# Shaping a nanobody against a heavy-metal-associated domain

The surface this nanobody covers is made of helices and adjoining loops, where hydrophobic side chains lie among polar and charged ones. It belongs to a heavy-metal-associated domain-containing protein from *Candidatus* Scalindua sp.

Target sequence: MLKQKNITVEITGMSCASCAQKIESAIGNAEGVSESIVNFATRKATVTGSVSAEEIHKIIEDLSYSVVKDEALAVSEESSSPS

Starting nanobody: QVQLVESGGGLVQPRGSLRLSCAASGFTDSIAMWSWYRQAPGKEREMVSTIFLKSGITNYSDSVKGRFTISRDNAKNTVYLHMNSLKPEDTAVYYCNAFDKDDFPWGQGTQVTVSS

Modelled complex:
């Protein structure tokens, strides 16, 4: 049985709707991705498959875009990751 | 703008090997991803392999895993597809495709024929 998950990430740096289509296609080329939808208006990518969120983050950053990260890590200089 | 040119196709016997090349020219500094696709007669174009350049993440279609390897030479702006253990069903036109933030170009293709 294959485990599938839906991963939603917010992307910054998309300047046009055609950028969203290109990112959507590029994410779809990654292993473990069954479906990739990138919405320009919401700036969100929804990825379905066995792929991890960390791998999706790396791919988006490879393409020269950024993923909106959780603000809770703002105290990252401490020994633990508070929220 | 980026232009892509494939080369290295040809006629090869089953279980043979072949190396395809895709050379990029023009303004290539922003290429982030390379892909190889193939299209056999009467079939849809399908992804064969992809490499994401900064992370080095690669992917292969199930039909080529363990037989094909994608690699790159940054100094030459060139990506390679090393094809081993070739089968007649690998017969197709192979295209390279590059992700550039400003462009998503395709090459014109190179024919690979695996005869039995």
């Amino acid at each position: 049985m294959l485990k599938q998950k839906n991963i939603t990430v917010e992307i910054t740096g998309m300047s046009c709707a055609s950028c969203a289509q290109k990112i959507e296609s590029a994410i779809g080329n990654a292993e473990g991705v069954s479906e990739s939808i990138v919405n320009f208006a919401t700036r969100k990518a929804t990825v379905t498959g066995s792929v991890s969120a960390e791998e999706i983050h790396k791919i988006i950053e490879d393409l020269s875009y950024s993923v909106v990260k959780d603000e809770a890590l703002a105290v990252s200089e401490e020994s633990s990751s508070p929220s | 703008q980026v232009q892509l040119v494939e080369s290295g196709g040809g006629l090869v016997q089953p279980r043979g090997s072949l190396r395809l090349s895709c050379a990029a020219s023009g303004f290539t500094d922003s290429i982030a991803m390379w892909s190889w696709y193939r299209q056999a007669p009467g079939k849809e174009r399908e992804m064969v392999s992809t490499i994401f350049l900064k992370s080095g993440i690669t992917n292969y279609s199930d039909s080529v895993k363990g037989r094909f390897t994608i690699s790159r030479d940054n100094a030459k702006n060139t990506v390679y597809l090393h094809m081993n253990s070739l089968k007649p069903e690998d017969t197709a036109v192979y295209y390279c495709n590059a992700f550039d933030k400003d462009d998503f170009p395709w090459g014109q293709g190179t024919q690979v024929t695996v005869s039995s």

All structures here are computed models, and all outcomes are predictions drawn from them rather than measurements. Residues are numbered sequentially along each chain, not by an antibody scheme. Each step is compared with the template, the best design so far.

## 1. Asp102Gly

What does Asp102Gly do to the binder's predicted affinity? Nothing meaningful, and the template stays as it is.

In the binder's CDR3 loop, Asp102 only grazes target Lys22. Glycine makes a backbone hydrogen bond to that lysine, while binder Asp100 and Lys101 lose theirs. The loop appears to trade one way of holding Lys22 for another.

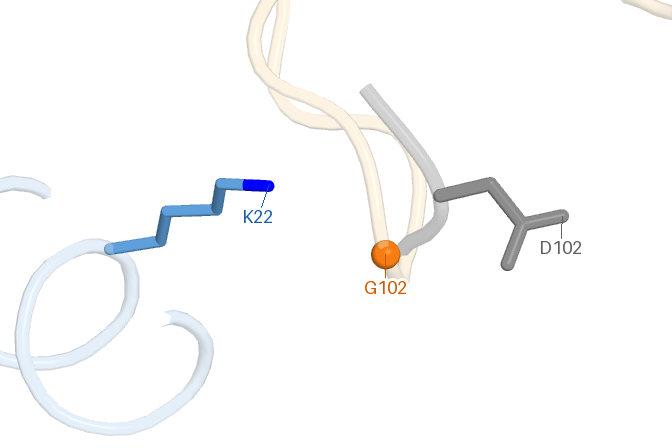
Asp102Gly beside target Lys22, with the old side chain in gray, the new residue in orange and target residues in blue. In every panel, a dashed line is a polar contact in that particular model; the discussion ignores those that don't recur across predictions.

## 2. Ser35Met

Is Ser35Met expected to enhance or reduce affinity? It is expected to reduce it sharply, and is dropped.

Ser35, in the binder's CDR1, hydrogen bonds to target Asn29. With methionine, the binder has no reliable modelled placement. Methionine lacks the hydroxyl and is much longer, so it probably removes the bond and crowds the site.

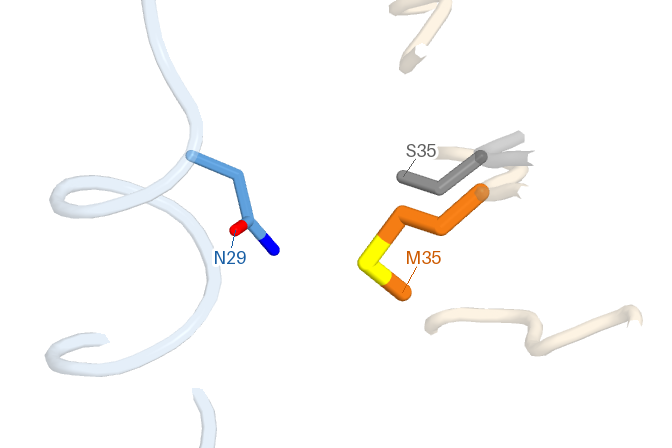
Ser35Met beside target Asn29.

## 3. Asn59Tyr and Asp100Asn

Do Asn59Tyr and Asp100Asn improve predicted binding, or are they a liability? Neither; the pair is about neutral and is not kept.

Binder Asn59, in CDR2, hydrogen bonds to the backbone of target Asn29 and rests against Ala30 and Glu31. Tyrosine gives up that bond but keeps the packing, reaches target Ile59 and hydrogen bonds to Glu55. In CDR3, Asn100 preserves the backbone bond to target Lys22.

Elsewhere, binder Met47 meets target Asn29 and binder Phe99 meets target Ile23. However, binder Phe52 leaves target Ala30, and the binder's Asp62 comes near the like charge of target Glu31. Gains and losses seem to cancel.

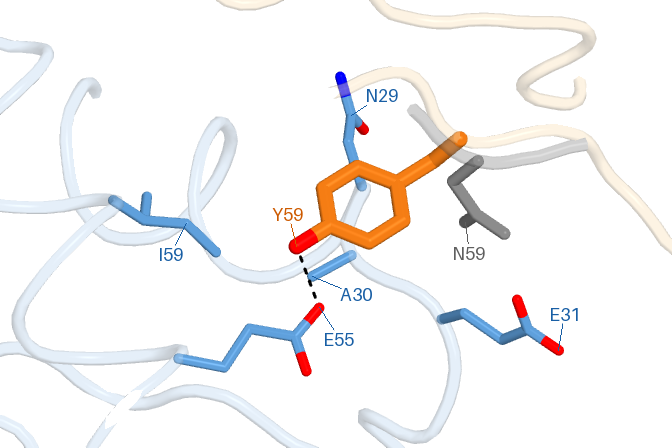
Asn59Tyr with target Asn29, Ala30, Glu31, Glu55 and Ile59.

## 4. Phe52Val

Does the Phe52Val variant gain or lose predicted affinity? It loses a great deal, so phenylalanine stays.

The ring of Phe52, in the binder's CDR2, lies against target Ala30, Ile59 and Leu63. The variant yields no trustworthy complex. Valine is also hydrophobic, but is probably too short to span this patch.

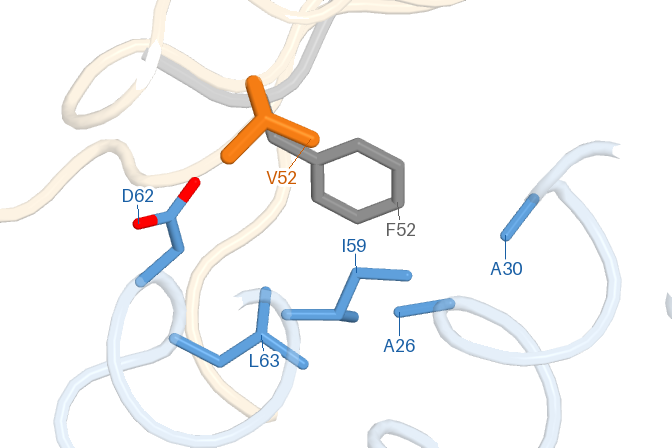
Phe52Val laid onto the earlier design's pose, with target Ala26, Ala30, Ile59, Asp62 and Leu63.

## 5. Asn59Lys and Asp100Asn

Is the predicted effect of Asn59Lys with Asp100Asn on affinity positive, negative or null? Strongly negative, and neither is kept.

In the template, these binder positions hydrogen bond to target Asn29 and Lys22, respectively; the variant cannot be placed with confidence. It differs from the neutral variant of step 3 only at position 59, which points to lysine. Although target Glu31 offers an opposite charge nearby, that may not repay the cost of partly burying a charged group.

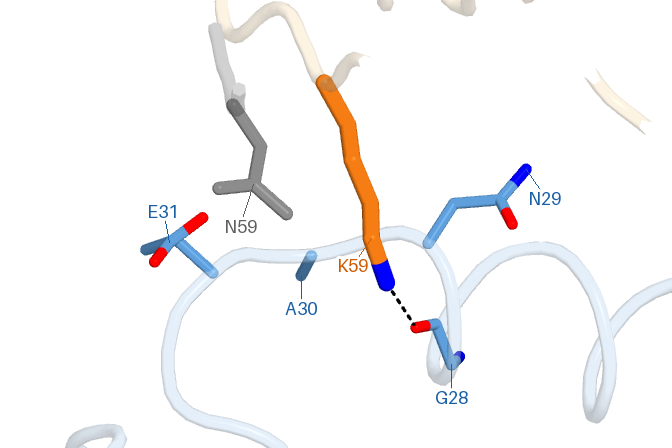
Asn59Lys with target Gly28, Asn29, Ala30 and Glu31.

## 6. Ile57Phe

What does Ile57Phe do to predicted affinity? It raises it, and this variant becomes the template.

Binder Ile57, in CDR2, leans on target Glu55 and Lys58. Phenylalanine keeps those contacts and extends to target Ile59. The broader hydrophobic contact plausibly outweighs what disappears elsewhere: the salt bridge from binder Lys65 to target Glu31, and the backbone bonds from binder Asp100 and Lys101 to target Lys22.

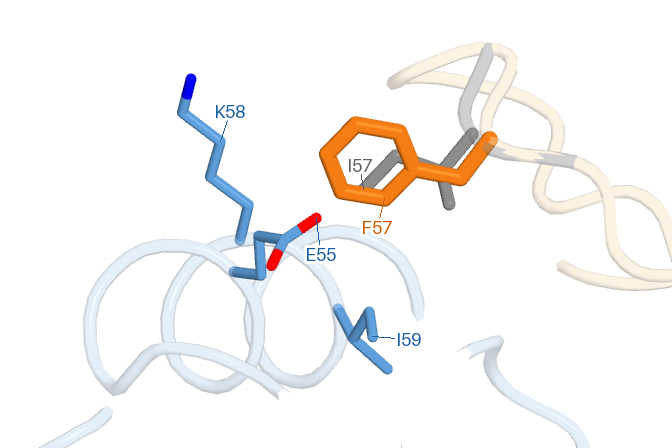
Ile57Phe with target Glu55, Lys58 and Ile59.

## 7. Phe104Lys

Is Phe104Lys expected to be affinity-enhancing or affinity-reducing? It is expected to be strongly reducing, so the template stands.

Phe104, in the binder's CDR3, covers target Lys22 and Ser25. With lysine, the model finds no convincing arrangement. A likely reason is that a positive charge replaces a nonpolar surface right beside the target's own lysine.

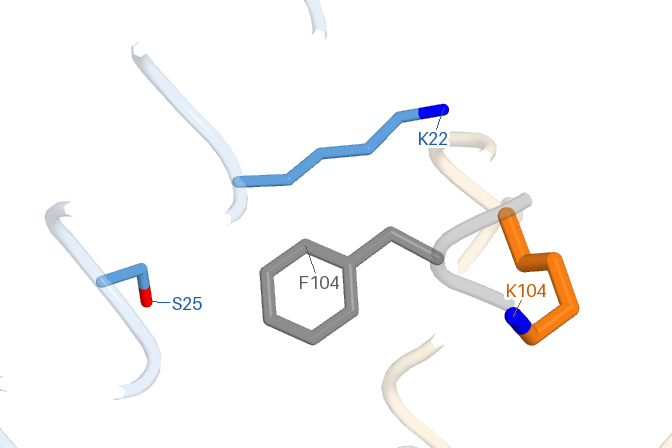
Phe104Lys laid onto the earlier design's pose, with target Lys22 and Ser25.

## 8. Phe52Arg

Does Phe52Arg improve modelled binding, or is it a liability? It is a severe liability and is discarded.

In the current template, binder Phe52 sits against target Ala30 and Ile59. The arginine variant has no dependable placement. Arginine has the length that valine lacks, but its charge probably suits this nonpolar patch poorly.

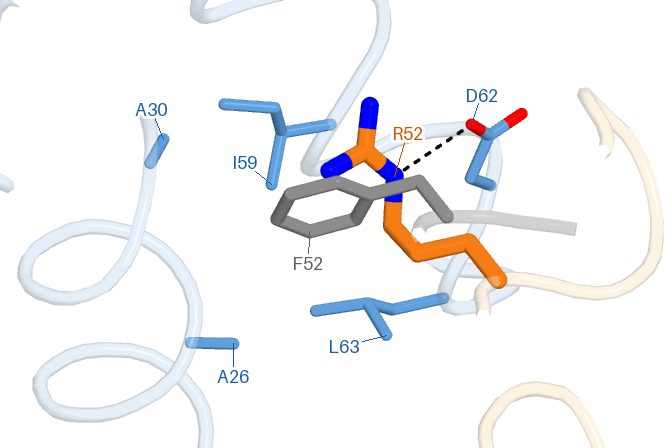
Phe52Arg with target Ala26, Ala30, Ile59, Asp62 and Leu63.

## 9. Lys101Pro

Does the Lys101Pro variant gain or lose affinity? Predicted affinity is roughly preserved, and the template is unchanged.

Binder Lys101, in CDR3, touches target Tyr65. With proline, this position instead accepts a backbone hydrogen bond from target Lys22. The even exchange suggests that the binder's lysine side chain is dispensable here.

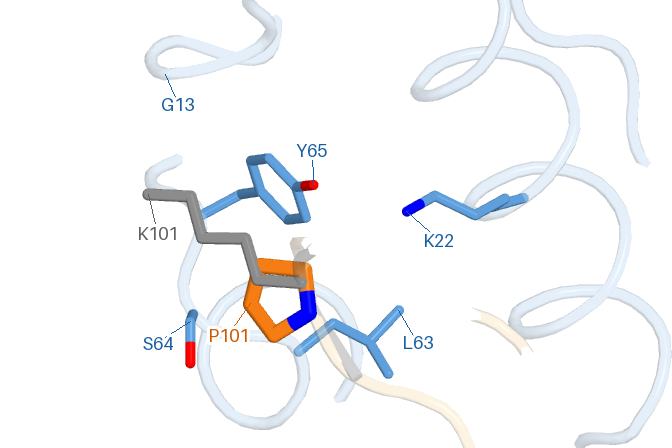
Lys101Pro with target Gly13, Lys22, Leu63, Ser64 and Tyr65.

## 10. Phe99Val

Is the effect of Phe99Val on computed affinity positive, negative or null? Negative, so Phe99 remains.

This CDR3 ring nestles among target Lys22, Ile23, Ala26, Leu63 and Tyr65. Valine reaches only Lys22 and Leu63, and binder Phe57 also slips off target Ile59. Binder Phe52 gains contact with target Asn29, and binder Asp100 and Lys101 regain their backbone bonds to target Lys22, but these apparently cannot replace the ring's packing.

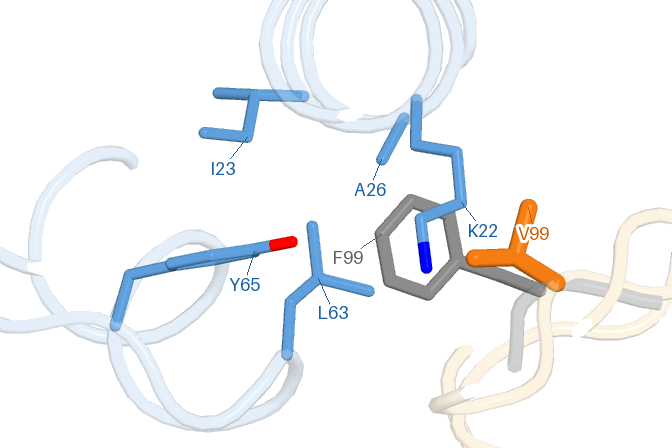
Phe99Val with target Lys22, Ile23, Ala26, Leu63 and Tyr65.

## 11. Phe52Trp and Asn59Arg

What do Phe52Trp and Asn59Arg together do to predicted affinity? They lower it greatly, and both are dropped.

In the template's CDR2, Phe52 contacts target Ala30 and Ile59, while Asn59 hydrogen bonds to the target backbone at Asn29 and Ala30. No reliable complex emerges for the variant. Tryptophan may be too bulky, or arginine may share lysine's difficulty in step 5; the effects cannot be separated.

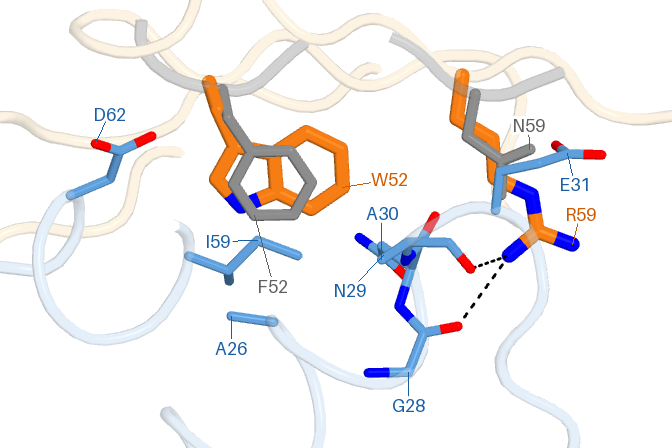
Phe52Trp and Asn59Arg with target residues including Asn29, Ala30, Glu31 and Ile59.

## 12. Thr50Leu

Is Thr50Leu expected to enhance or reduce affinity? A large reduction is expected, so threonine stays.

Binder Thr50, in CDR2, both touches and hydrogen bonds to target Asn29. Leucine still touches it but cannot make the bond, and binder Ser35 loses its bond to Asn29 too. Binder Phe52 trades target Ala30 for target Asp62, which binder Lys54 no longer meets. Leaving the Asn29 amide short of polar partners is probably the main cost.

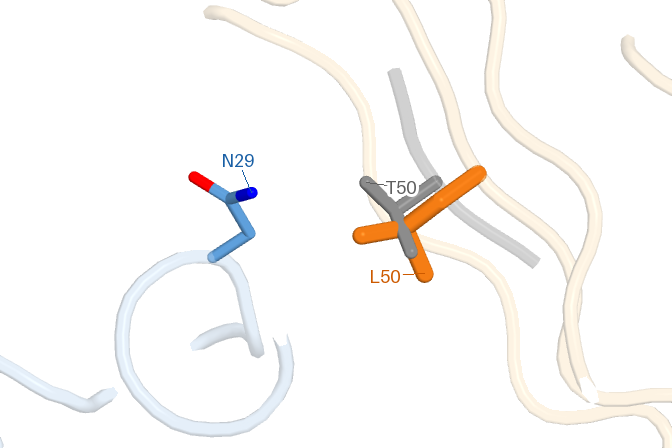
Thr50Leu beside target Asn29.

## 13. Met33Ile

Does Met33Ile improve predicted binding, or is it a liability? It is a major liability and is not kept.

Met33, in the binder's CDR1, rests on target Ala26. Isoleucine keeps that contact and adds target Leu63, while binder Phe52 gains target Asn29 and binder Phe99 loses target Tyr65. These small shifts do not explain so large a drop. A rigid, branched side chain may fit less well than flexible methionine.

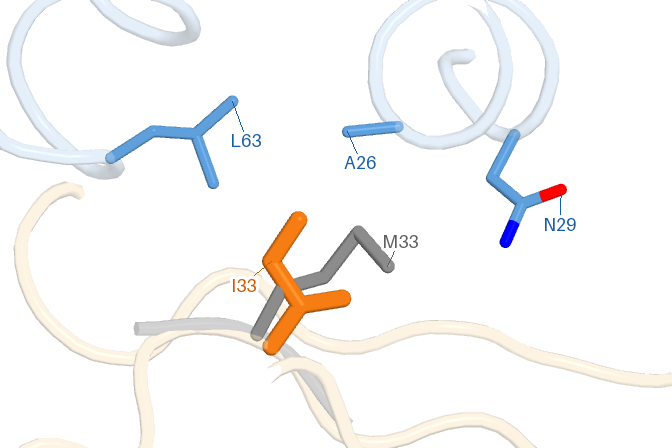
Met33Ile with target Ala26, Asn29 and Leu63.

## 14. Phe99Glu and Asp103Gln

Does the variant with Phe99Glu and Asp103Gln gain or lose affinity? It is predicted to lose heavily, and the template stands.

Within the binder's CDR3, Phe99 fills the site around target Ile23, Ala26 and Leu63, whereas Asp103 hardly reaches target Lys22. The variant's placement is uncertain. A charge in that hydrophobic site is the likelier culprit, though Asp103Gln is not tested alone.

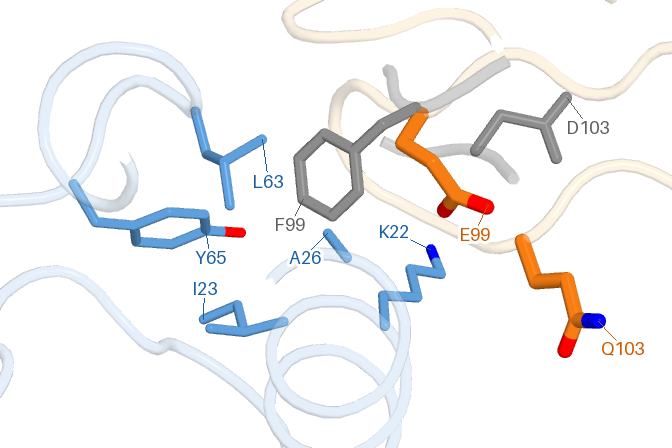
Phe99Glu and Asp103Gln laid onto the earlier design's pose, with target Lys22, Ile23, Ala26, Leu63 and Tyr65.

## 15. Ala32Gly and Phe104Met

Is the predicted effect of Ala32Gly with Phe104Met on affinity positive, negative or null? Positive, and both join the template.

In CDR1, Ala32 contacts target Leu63, whereas glycine merely brushes target Asp62. In CDR3, methionine keeps phenylalanine's contact with target Lys22 but not Ser25. Meanwhile, binder Met33 reaches target Leu63 and binder Phe52 reaches target Asp62. The smaller residues may let others settle closer, but neither change can be credited alone.

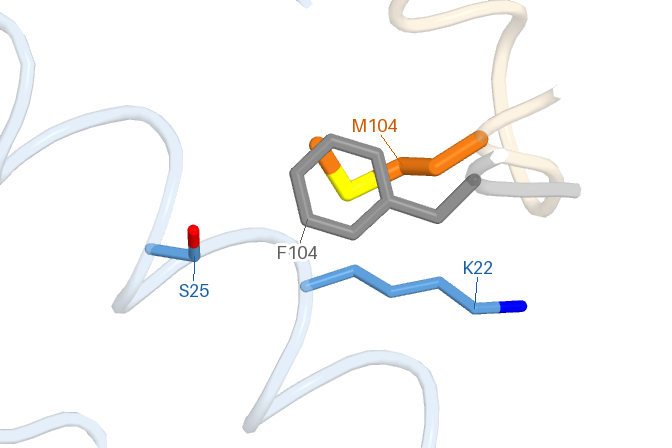
Phe104Met with target Lys22 and Ser25.

## 16. Trp34Asp

What does Trp34Asp do to predicted affinity? It raises it, and the change is carried forward.

Neither residue at this CDR1 position makes a lasting contact with the target, and binder Met33 loses its contact with target Leu63. The contacts do not explain the gain. This position usually faces a nanobody's core, so the effect of aspartate on folding would need checking.

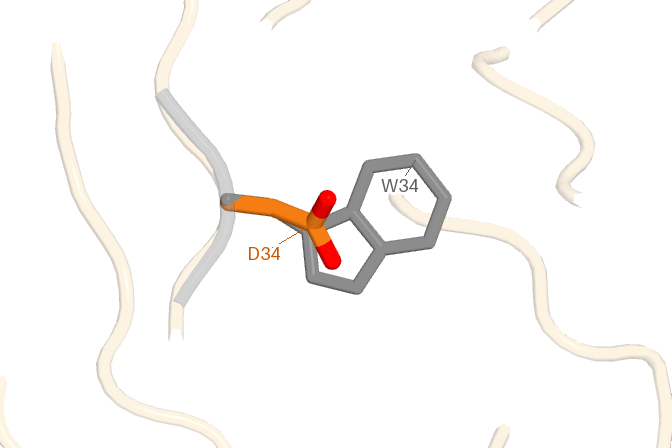
Trp34Asp, with no target residue close enough to be drawn.

## The best design and what the target favors

The best design carries Ala32Gly, Trp34Asp, Ile57Phe and Phe104Met. It is predicted to bind far better than the starting nanobody, and its interface is modelled with confidence.

Final sequence: QVQLVESGGGLVQPRGSLRLSCAASGFTDSIGMDSWYRQAPGKEREMVSTIFLKSGFTNYSDSVKGRFTISRDNAKNTVYLHMNSLKPEDTAVYYCNAFDKDDMPWGQGTQVTVSS

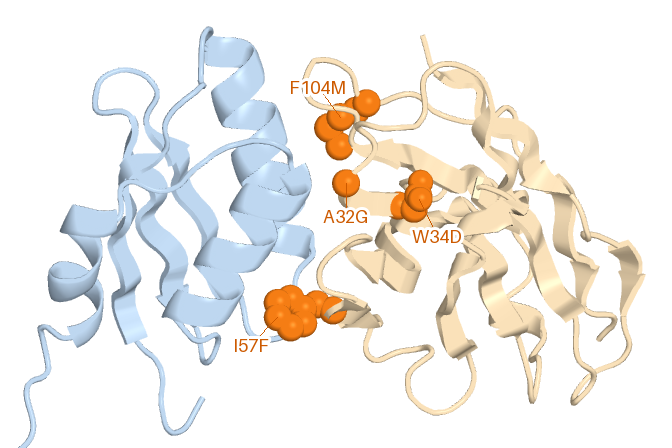
The whole final complex, with the target pale blue, the binder pale orange and side chains that differ from the start as orange spheres.

The predictions favor a binder that combines aromatic packing with a compact polar site. Phenylalanine suits binder positions 52 and 57, around target Ile59, and position 99, among target Ile23, Ala26, Leu63 and Tyr65. Methionine is preferred to isoleucine at binder position 33, over target Ala26, and position 104 suits a nonpolar side chain against target Lys22. Target Asn29 calls for hydrogen-bonding partners, supplied by binder Ser35, Tyr37, Thr50 and Asn59, while binder Ser55 bonds to target Asp62.

Binder positions 100 to 102 tolerate the changes tried. Elsewhere, the predictions argue against shrinking the rings at 52 and 99, replacing the small hydroxyl residues at 35 and 50 with larger hydrophobic ones, and placing positive charge at 52, 59 or 104. Negative charge at 99 is probably best avoided too.